Designing a nanobody against an Asp23/Gls24 family protein

How does a binder grip a surface where oily side chains sit beside acidic ones? Hydrophobic groups favor burial, while carboxylates and exposed backbone give up their water reluctantly unless offered polar partners. This site on an Asp23/Gls24 family envelope stress response protein from Actinomycetes poses both demands, across helices, a strand and a loop. All structures and outcomes here are computed predictions, and none has been tested in the laboratory.

Target sequence: MSSDDAELIAEAVTAVDGVAALHAGMFGEVATYLPGRRVPGIRIGPDRVDVHVSLTLDAPVRATASAIQAAVGALTDLPVDVTVEDLVPVTPASRRDLR

Starting nanobody: EVQLVESGGGLVQPGGSLRLSCAASGFIFRLNRMYWVRQAPGKGLEWVSEISQDGGTTKYPDSVKGRFTISRDNAKNTLYLQMNSLRPEDTAVYYCAKPRGRGSPIVSGYRGQGTLVTVSS

Residues are numbered sequentially along each chain, not by an antibody scheme. At the start, the binder's CDR1 loop lies against the target's helical Asp5, Ile9 and Leu75, its strand residue Ile44, and its loop residues Thr76 and Asp77. CDR2 also reaches target Asp77, while CDR3 meets target Asp77 and Pro79.

1. Q: How does the starting design respond to Ser104→Glu in CDR3? A: The candidate comes out ahead in the prediction, and the edit is carried forward. Neither serine nor glutamate keeps a steady contact with the target. The edit adds a negative charge to the loop, but the contacts do not explain the gain.

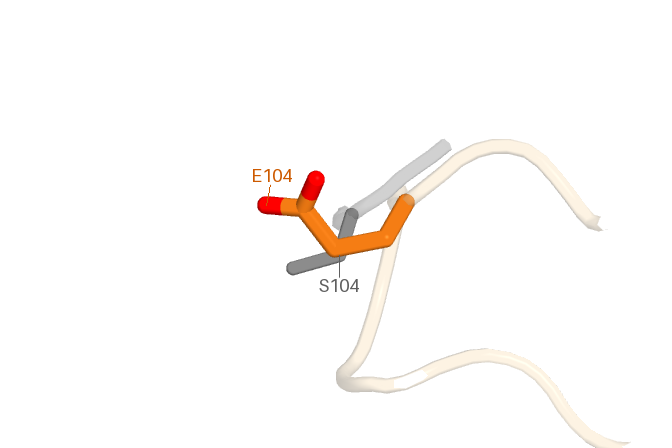
Ser104→Glu, with the old side chain in gray and the new in orange; target residues, blue in close-ups, are too distant to be drawn here. The close-ups each come from a single predicted structure, whose polar contacts are dashed; the discussion ignores those that don't recur across predictions.

2. Q: What follows from Ile28→Val in CDR1? A: It falls far behind the best design so far in the prediction, so isoleucine stays. Binder Ile28 nestles against target Asp5, Ile9 and Leu75, and its backbone hydrogen-bonds to that of Leu75. With valine, the binder cannot be placed with confidence. Valine is only one carbon smaller, which suggests that isoleucine's extra reach matters between these helices.

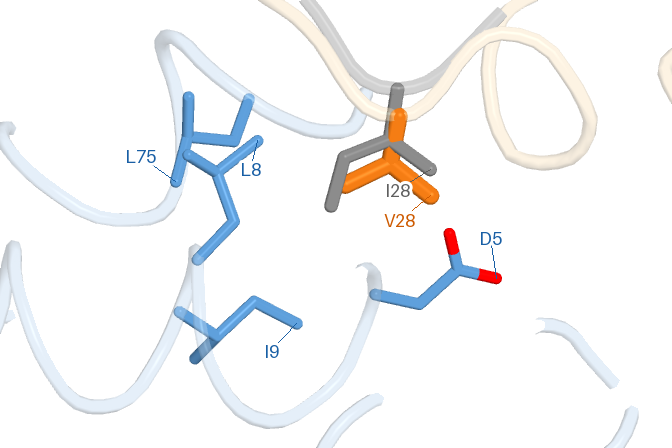
Ile28→Val beside target Asp5, Leu8, Ile9 and Leu75.

3. Q: How does Gln53→Arg in CDR2 fare? A: In the prediction it comes out ahead, becoming the best design so far. Glutamine offers a hydrogen bond to target Asp77. Arginine forms a salt bridge with that residue, hydrogen-bonds to its backbone, and rests against both it and target Leu78. A long, positively charged side chain plausibly suits a loop that presents a carboxylate next to a hydrophobic group.

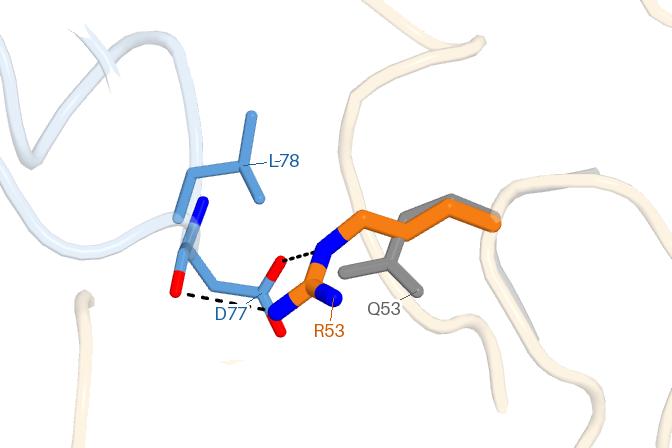
Gln53→Arg with target Asp77 and Leu78.

4. Q: What does Gly26→Val in CDR1 do? A: The candidate comes out about level in the prediction, and glycine is retained. Either residue only grazes target Leu75. This position at the rim seems to have room for a side chain, but little for valine to bury itself against.

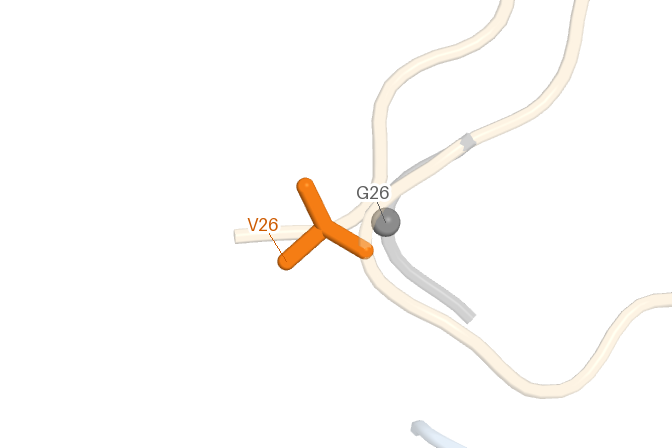
Gly26→Val, with no target residue near enough to be drawn.

5. Q: Where does Arg53→Tyr in CDR2 leave the design? A: It comes out behind in the prediction, and arginine stays. Tyrosine still lies against target Asp77 and Leu78 and hydrogen-bonds to Asp77, but the salt bridge and the bond to the target backbone are gone. A neutral hydroxyl appears to be only a partial substitute for arginine's charged tip.

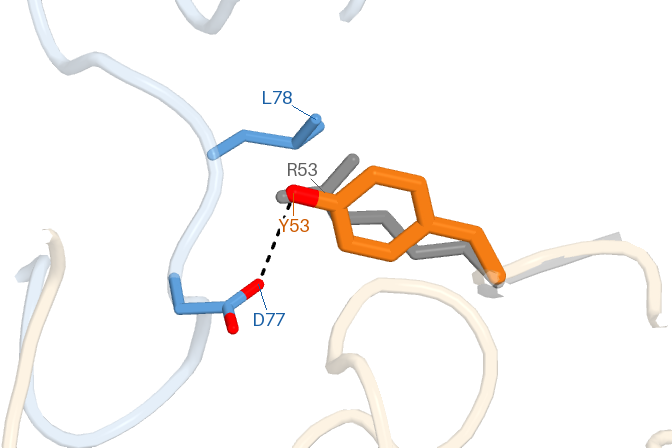
Arg53→Tyr next to target Asp77 and Leu78.

6. Q: What is the effect of Asn32→Glu in CDR1? A: The prediction puts it far behind, and the edit is dropped. Binder Asn32 hydrogen-bonds to the backbone of target Leu75 and Asp77 while touching Thr76. With glutamate, no reliable arrangement of the complex emerges. Glutamate is longer, cannot donate hydrogen bonds as an amide does, and would bring negative charge near target Asp77; any of these could be responsible.

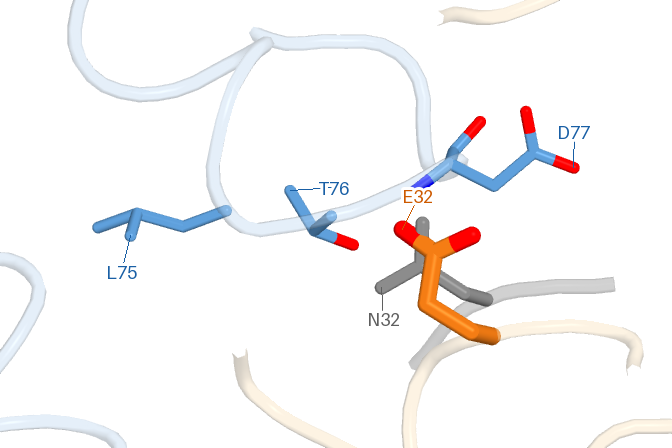
Asn32→Glu with target Leu75, Thr76 and Asp77.

7. Q: How does Arg30→Gly/Arg100→Tyr, in CDR1 and CDR3 respectively, compare? A: The pair comes out ahead in the prediction, and both edits are carried forward. Binder Arg30 gives up its packing against target Met1 and its salt bridge with Asp5, and binder Arg100 its faint touch on target Gly73 and Ala74. Neither replacement holds a steady contact. Elsewhere, binder Ile28 now reaches target Leu8, binder Leu31 meets target Asp5, and binder Asn32 settles against target Asp77, although binder Arg33 stops packing there. CDR1 may be seating itself more snugly, but neither edit can be credited alone.

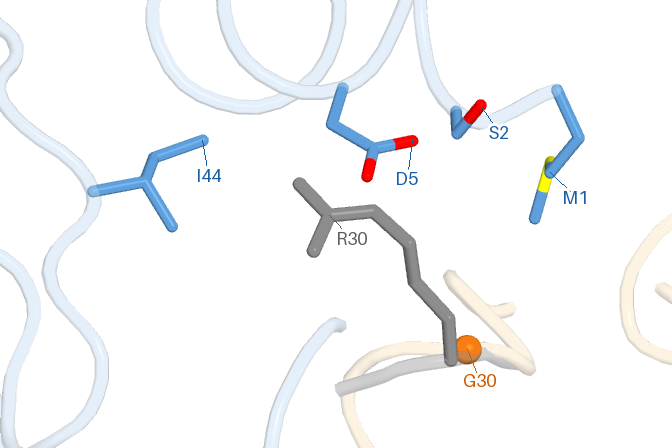
Arg30→Gly with target Met1, Ser2, Asp5 and Ile44.

8. Q: What happens with Arg33→Lys in CDR1? A: It finishes roughly even with the best design so far in the prediction, so arginine remains. At this stage binder Arg33 has a salt bridge with target Asp77 and also hydrogen-bonds to it through its own backbone. Lysine keeps only the backbone bond, which suggests that this particular salt bridge contributes little.

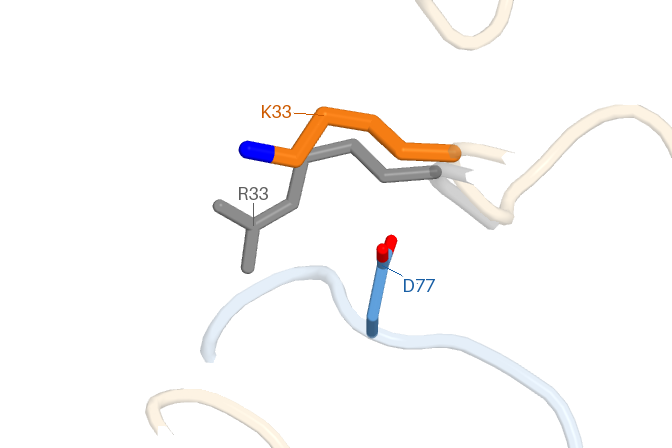
Arg33→Lys beside target Asp77.

9. Q: How does the design take Arg53→Ile in CDR2? A: It comes out far behind in the prediction and is set aside. Arginine bonds to both the carboxylate and the backbone of target Asp77 and leans on Leu78, whereas the isoleucine candidate has no dependable docked position. A short, branched hydrocarbon probably leaves the acidic group without a partner on this side.

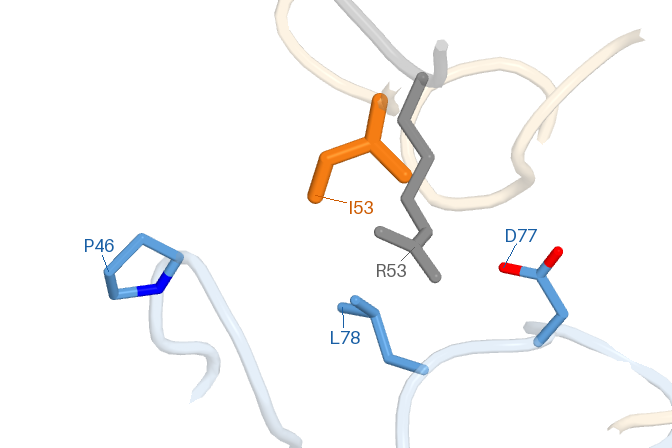
Arg53→Ile with target Pro46, Asp77 and Leu78.

10. Q: What comes of Arg102→Trp in CDR3? A: This candidate lands behind in the prediction, and arginine is kept. Binder Arg102 rests on target Pro79. Tryptophan covers target Leu78 as well, while binder Arg33 regains packing against target Asp77 and binder Asn32 loses it. The broader contact may not repay that small shift in CDR1, or the loss of positive charge near an acidic target.

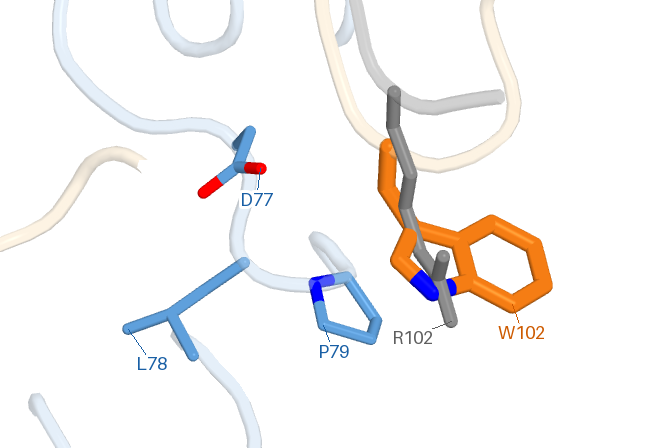
Arg102→Trp near target Asp77, Leu78 and Pro79.

11. Q: What does Phe29→Pro in CDR1 bring? A: In the prediction it comes out far behind, so phenylalanine stays. Neither residue has a lasting contact with the target. Yet binder Leu31 loses its packing against target Asp5, and binder Asn32 its packing against target Asp77, which binder Pro99 now touches. Phenylalanine may support CDR1 from within, and proline, with its constrained backbone and missing amide hydrogen, may distort the loop.

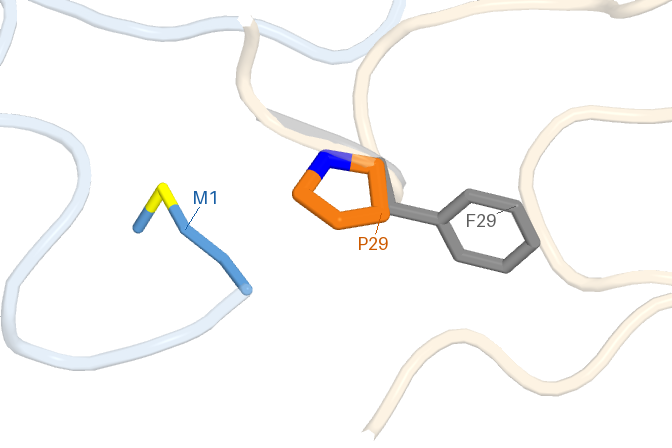
Phe29→Pro with target Met1.

12. Q: How does Arg53→Gln, which restores the starting CDR2 residue, fare now? A: It comes out behind in the prediction and is not adopted. Glutamine hydrogen-bonds to target Asp77 and touches Leu78, but lacks arginine's salt bridge and its bond to the target backbone. Binder Leu31 also parts from target Asp5. This agrees with candidate 3: the preference for arginine survives the edits made since.

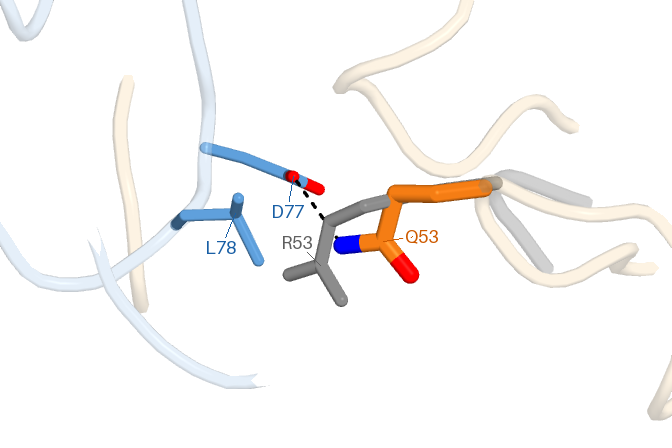
Arg53→Gln beside target Asp77 and Leu78.

13. Q: What is the result of Leu31→Phe/Arg102→Trp, in CDR1 and CDR3 respectively? A: The prediction places the pair behind, and neither edit is kept. Phenylalanine preserves leucine's packing against target Asp5, Ile44 and Thr76 and its backbone bonds to Thr76 and Asp77. Tryptophan stays on target Pro79, and both new rings reach target Leu78. Binder Lys98 gains hydrogen bonds to the backbone of target Gly73 and Ala74. Meanwhile binder Ile28 leaves target Leu8, and packing against target Asp77 passes from binder Asn32 to Arg33. Tryptophan alone already trails, so phenylalanine does not rescue it, though its own effect is unknown.

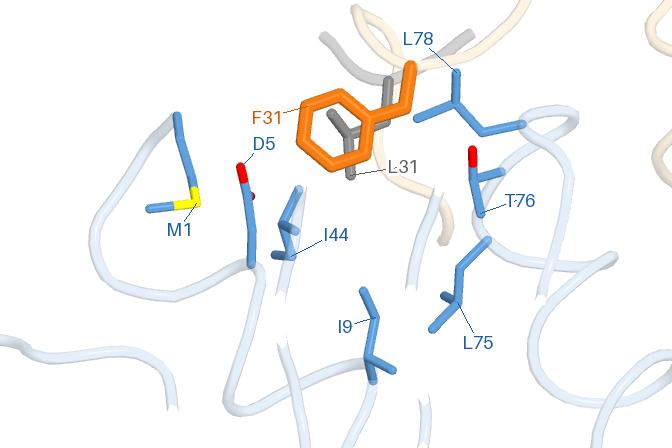
Leu31→Phe among target Met1, Asp5, Ile9, Ile44, Leu75, Thr76 and Leu78.

14. Q: Where does Arg53→Val in CDR2 stand? A: It ends up far behind in the prediction, leaving arginine in place. Valine's side chain cannot reproduce arginine's salt bridge or hydrogen bond with target Asp77 and has less reach toward Leu78, and the binder's placement becomes uncertain. As with isoleucine, a nonpolar, branched residue costs more than glutamine or tyrosine, probably because those can still hydrogen-bond to the aspartate.

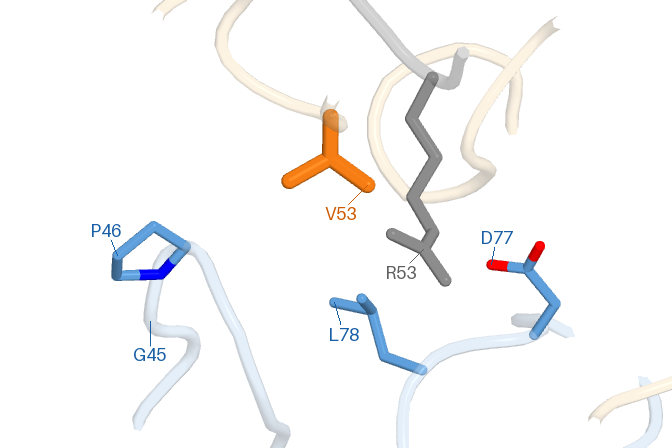
Arg53→Val with target Gly45, Pro46, Asp77 and Leu78.

15. Q: How does Arg102→Tyr in CDR3 compare? A: The candidate comes out behind in the prediction and is not carried forward. Like tryptophan, tyrosine adds target Leu78 to the existing contact with Pro79, while binder Asn32 ceases to pack against target Asp77. Again, extra aromatic surface does not appear to make up for what arginine provides.

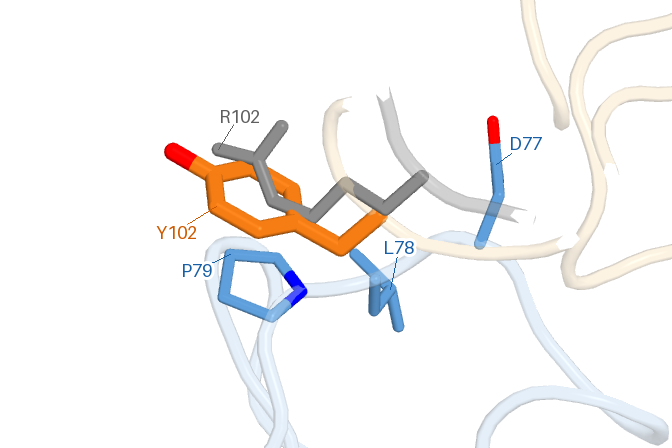
Arg102→Tyr beside target Asp77, Leu78 and Pro79.

16. Q: What happens with Arg102→Met in CDR3? A: It falls behind in the prediction, and arginine is retained. Methionine keeps the contact with target Pro79, while packing against target Asp77 is gained by binder Arg53 and lost by binder Asn32. Since methionine is flexible and unbranched, ring bulk alone cannot account for the results here. All three replacements remove a positive charge and loosen binder Asn32. Either could matter, although binder Arg102 shows no salt bridge.

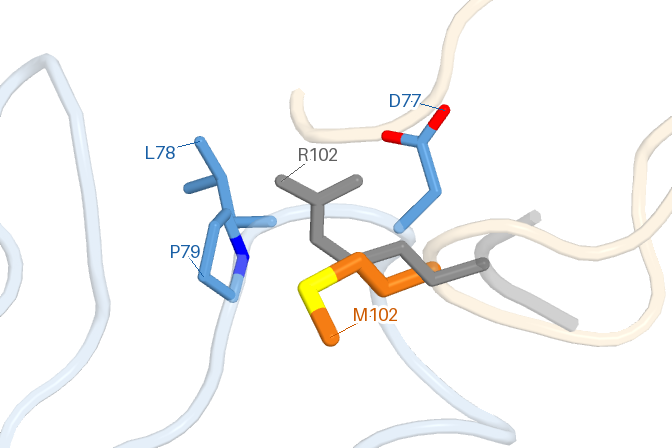
Arg102→Met with target Asp77, Leu78 and Pro79.

The best design overall is candidate 7, which carries Arg30→Gly/Gln53→Arg/Arg100→Tyr/Ser104→Glu. It comes out far ahead of the starting nanobody in the prediction, and its interface is modelled with confidence.

Final sequence: EVQLVESGGGLVQPGGSLRLSCAASGFIFGLNRMYWVRQAPGKGLEWVSEISRDGGTTKYPDSVKGRFTISRDNAKNTLYLQMNSLRPEDTAVYYCAKPYGRGEPIVSGYRGQGTLVTVSS

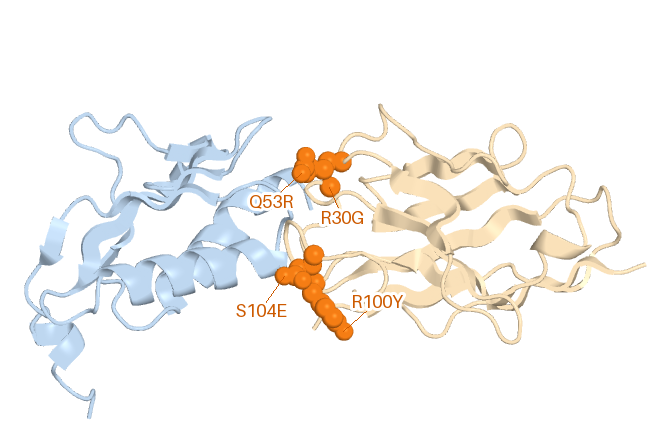
The final complex, with the target in pale blue, the binder in pale orange and the side chains that differ from the start as orange spheres.

What does this target want from a binder? The predictions favor a CDR1 that pairs hydrophobic packing with backbone recognition. Binder Phe27 and Ile28 cover target Leu75, with Ile28 extending to target Asp5, Leu8 and Ile9, and binder Leu31 lies against target Asp5, Ile44 and Thr76. The backbone of binder Ile28, Leu31 and Arg33, together with the small, neutral Asn32, hydrogen-bonds along the target from Leu75 to Asp77.

Outside CDR1, they favor arginine at binder position 53, where it engages both the charge and the backbone of target Asp77, and arginine at binder position 102 against target Pro79. Binder Glu104 and the Gly30/Tyr100 pair are favored without steady contacts of their own, while valine at binder position 26 and lysine at 33 are tolerated.

The binder edits they disfavor most are shortening Ile28 to valine, putting proline at 29, putting glutamate at 32, and placing a branched hydrocarbon at 53. Neutral polar residues at 53, and aromatics or methionine at 102, carry smaller but clear costs. Added contact alone is a poor guide here: the predictions appear to reward a well-seated CDR1 and a positively charged partner for target Asp77 in CDR2.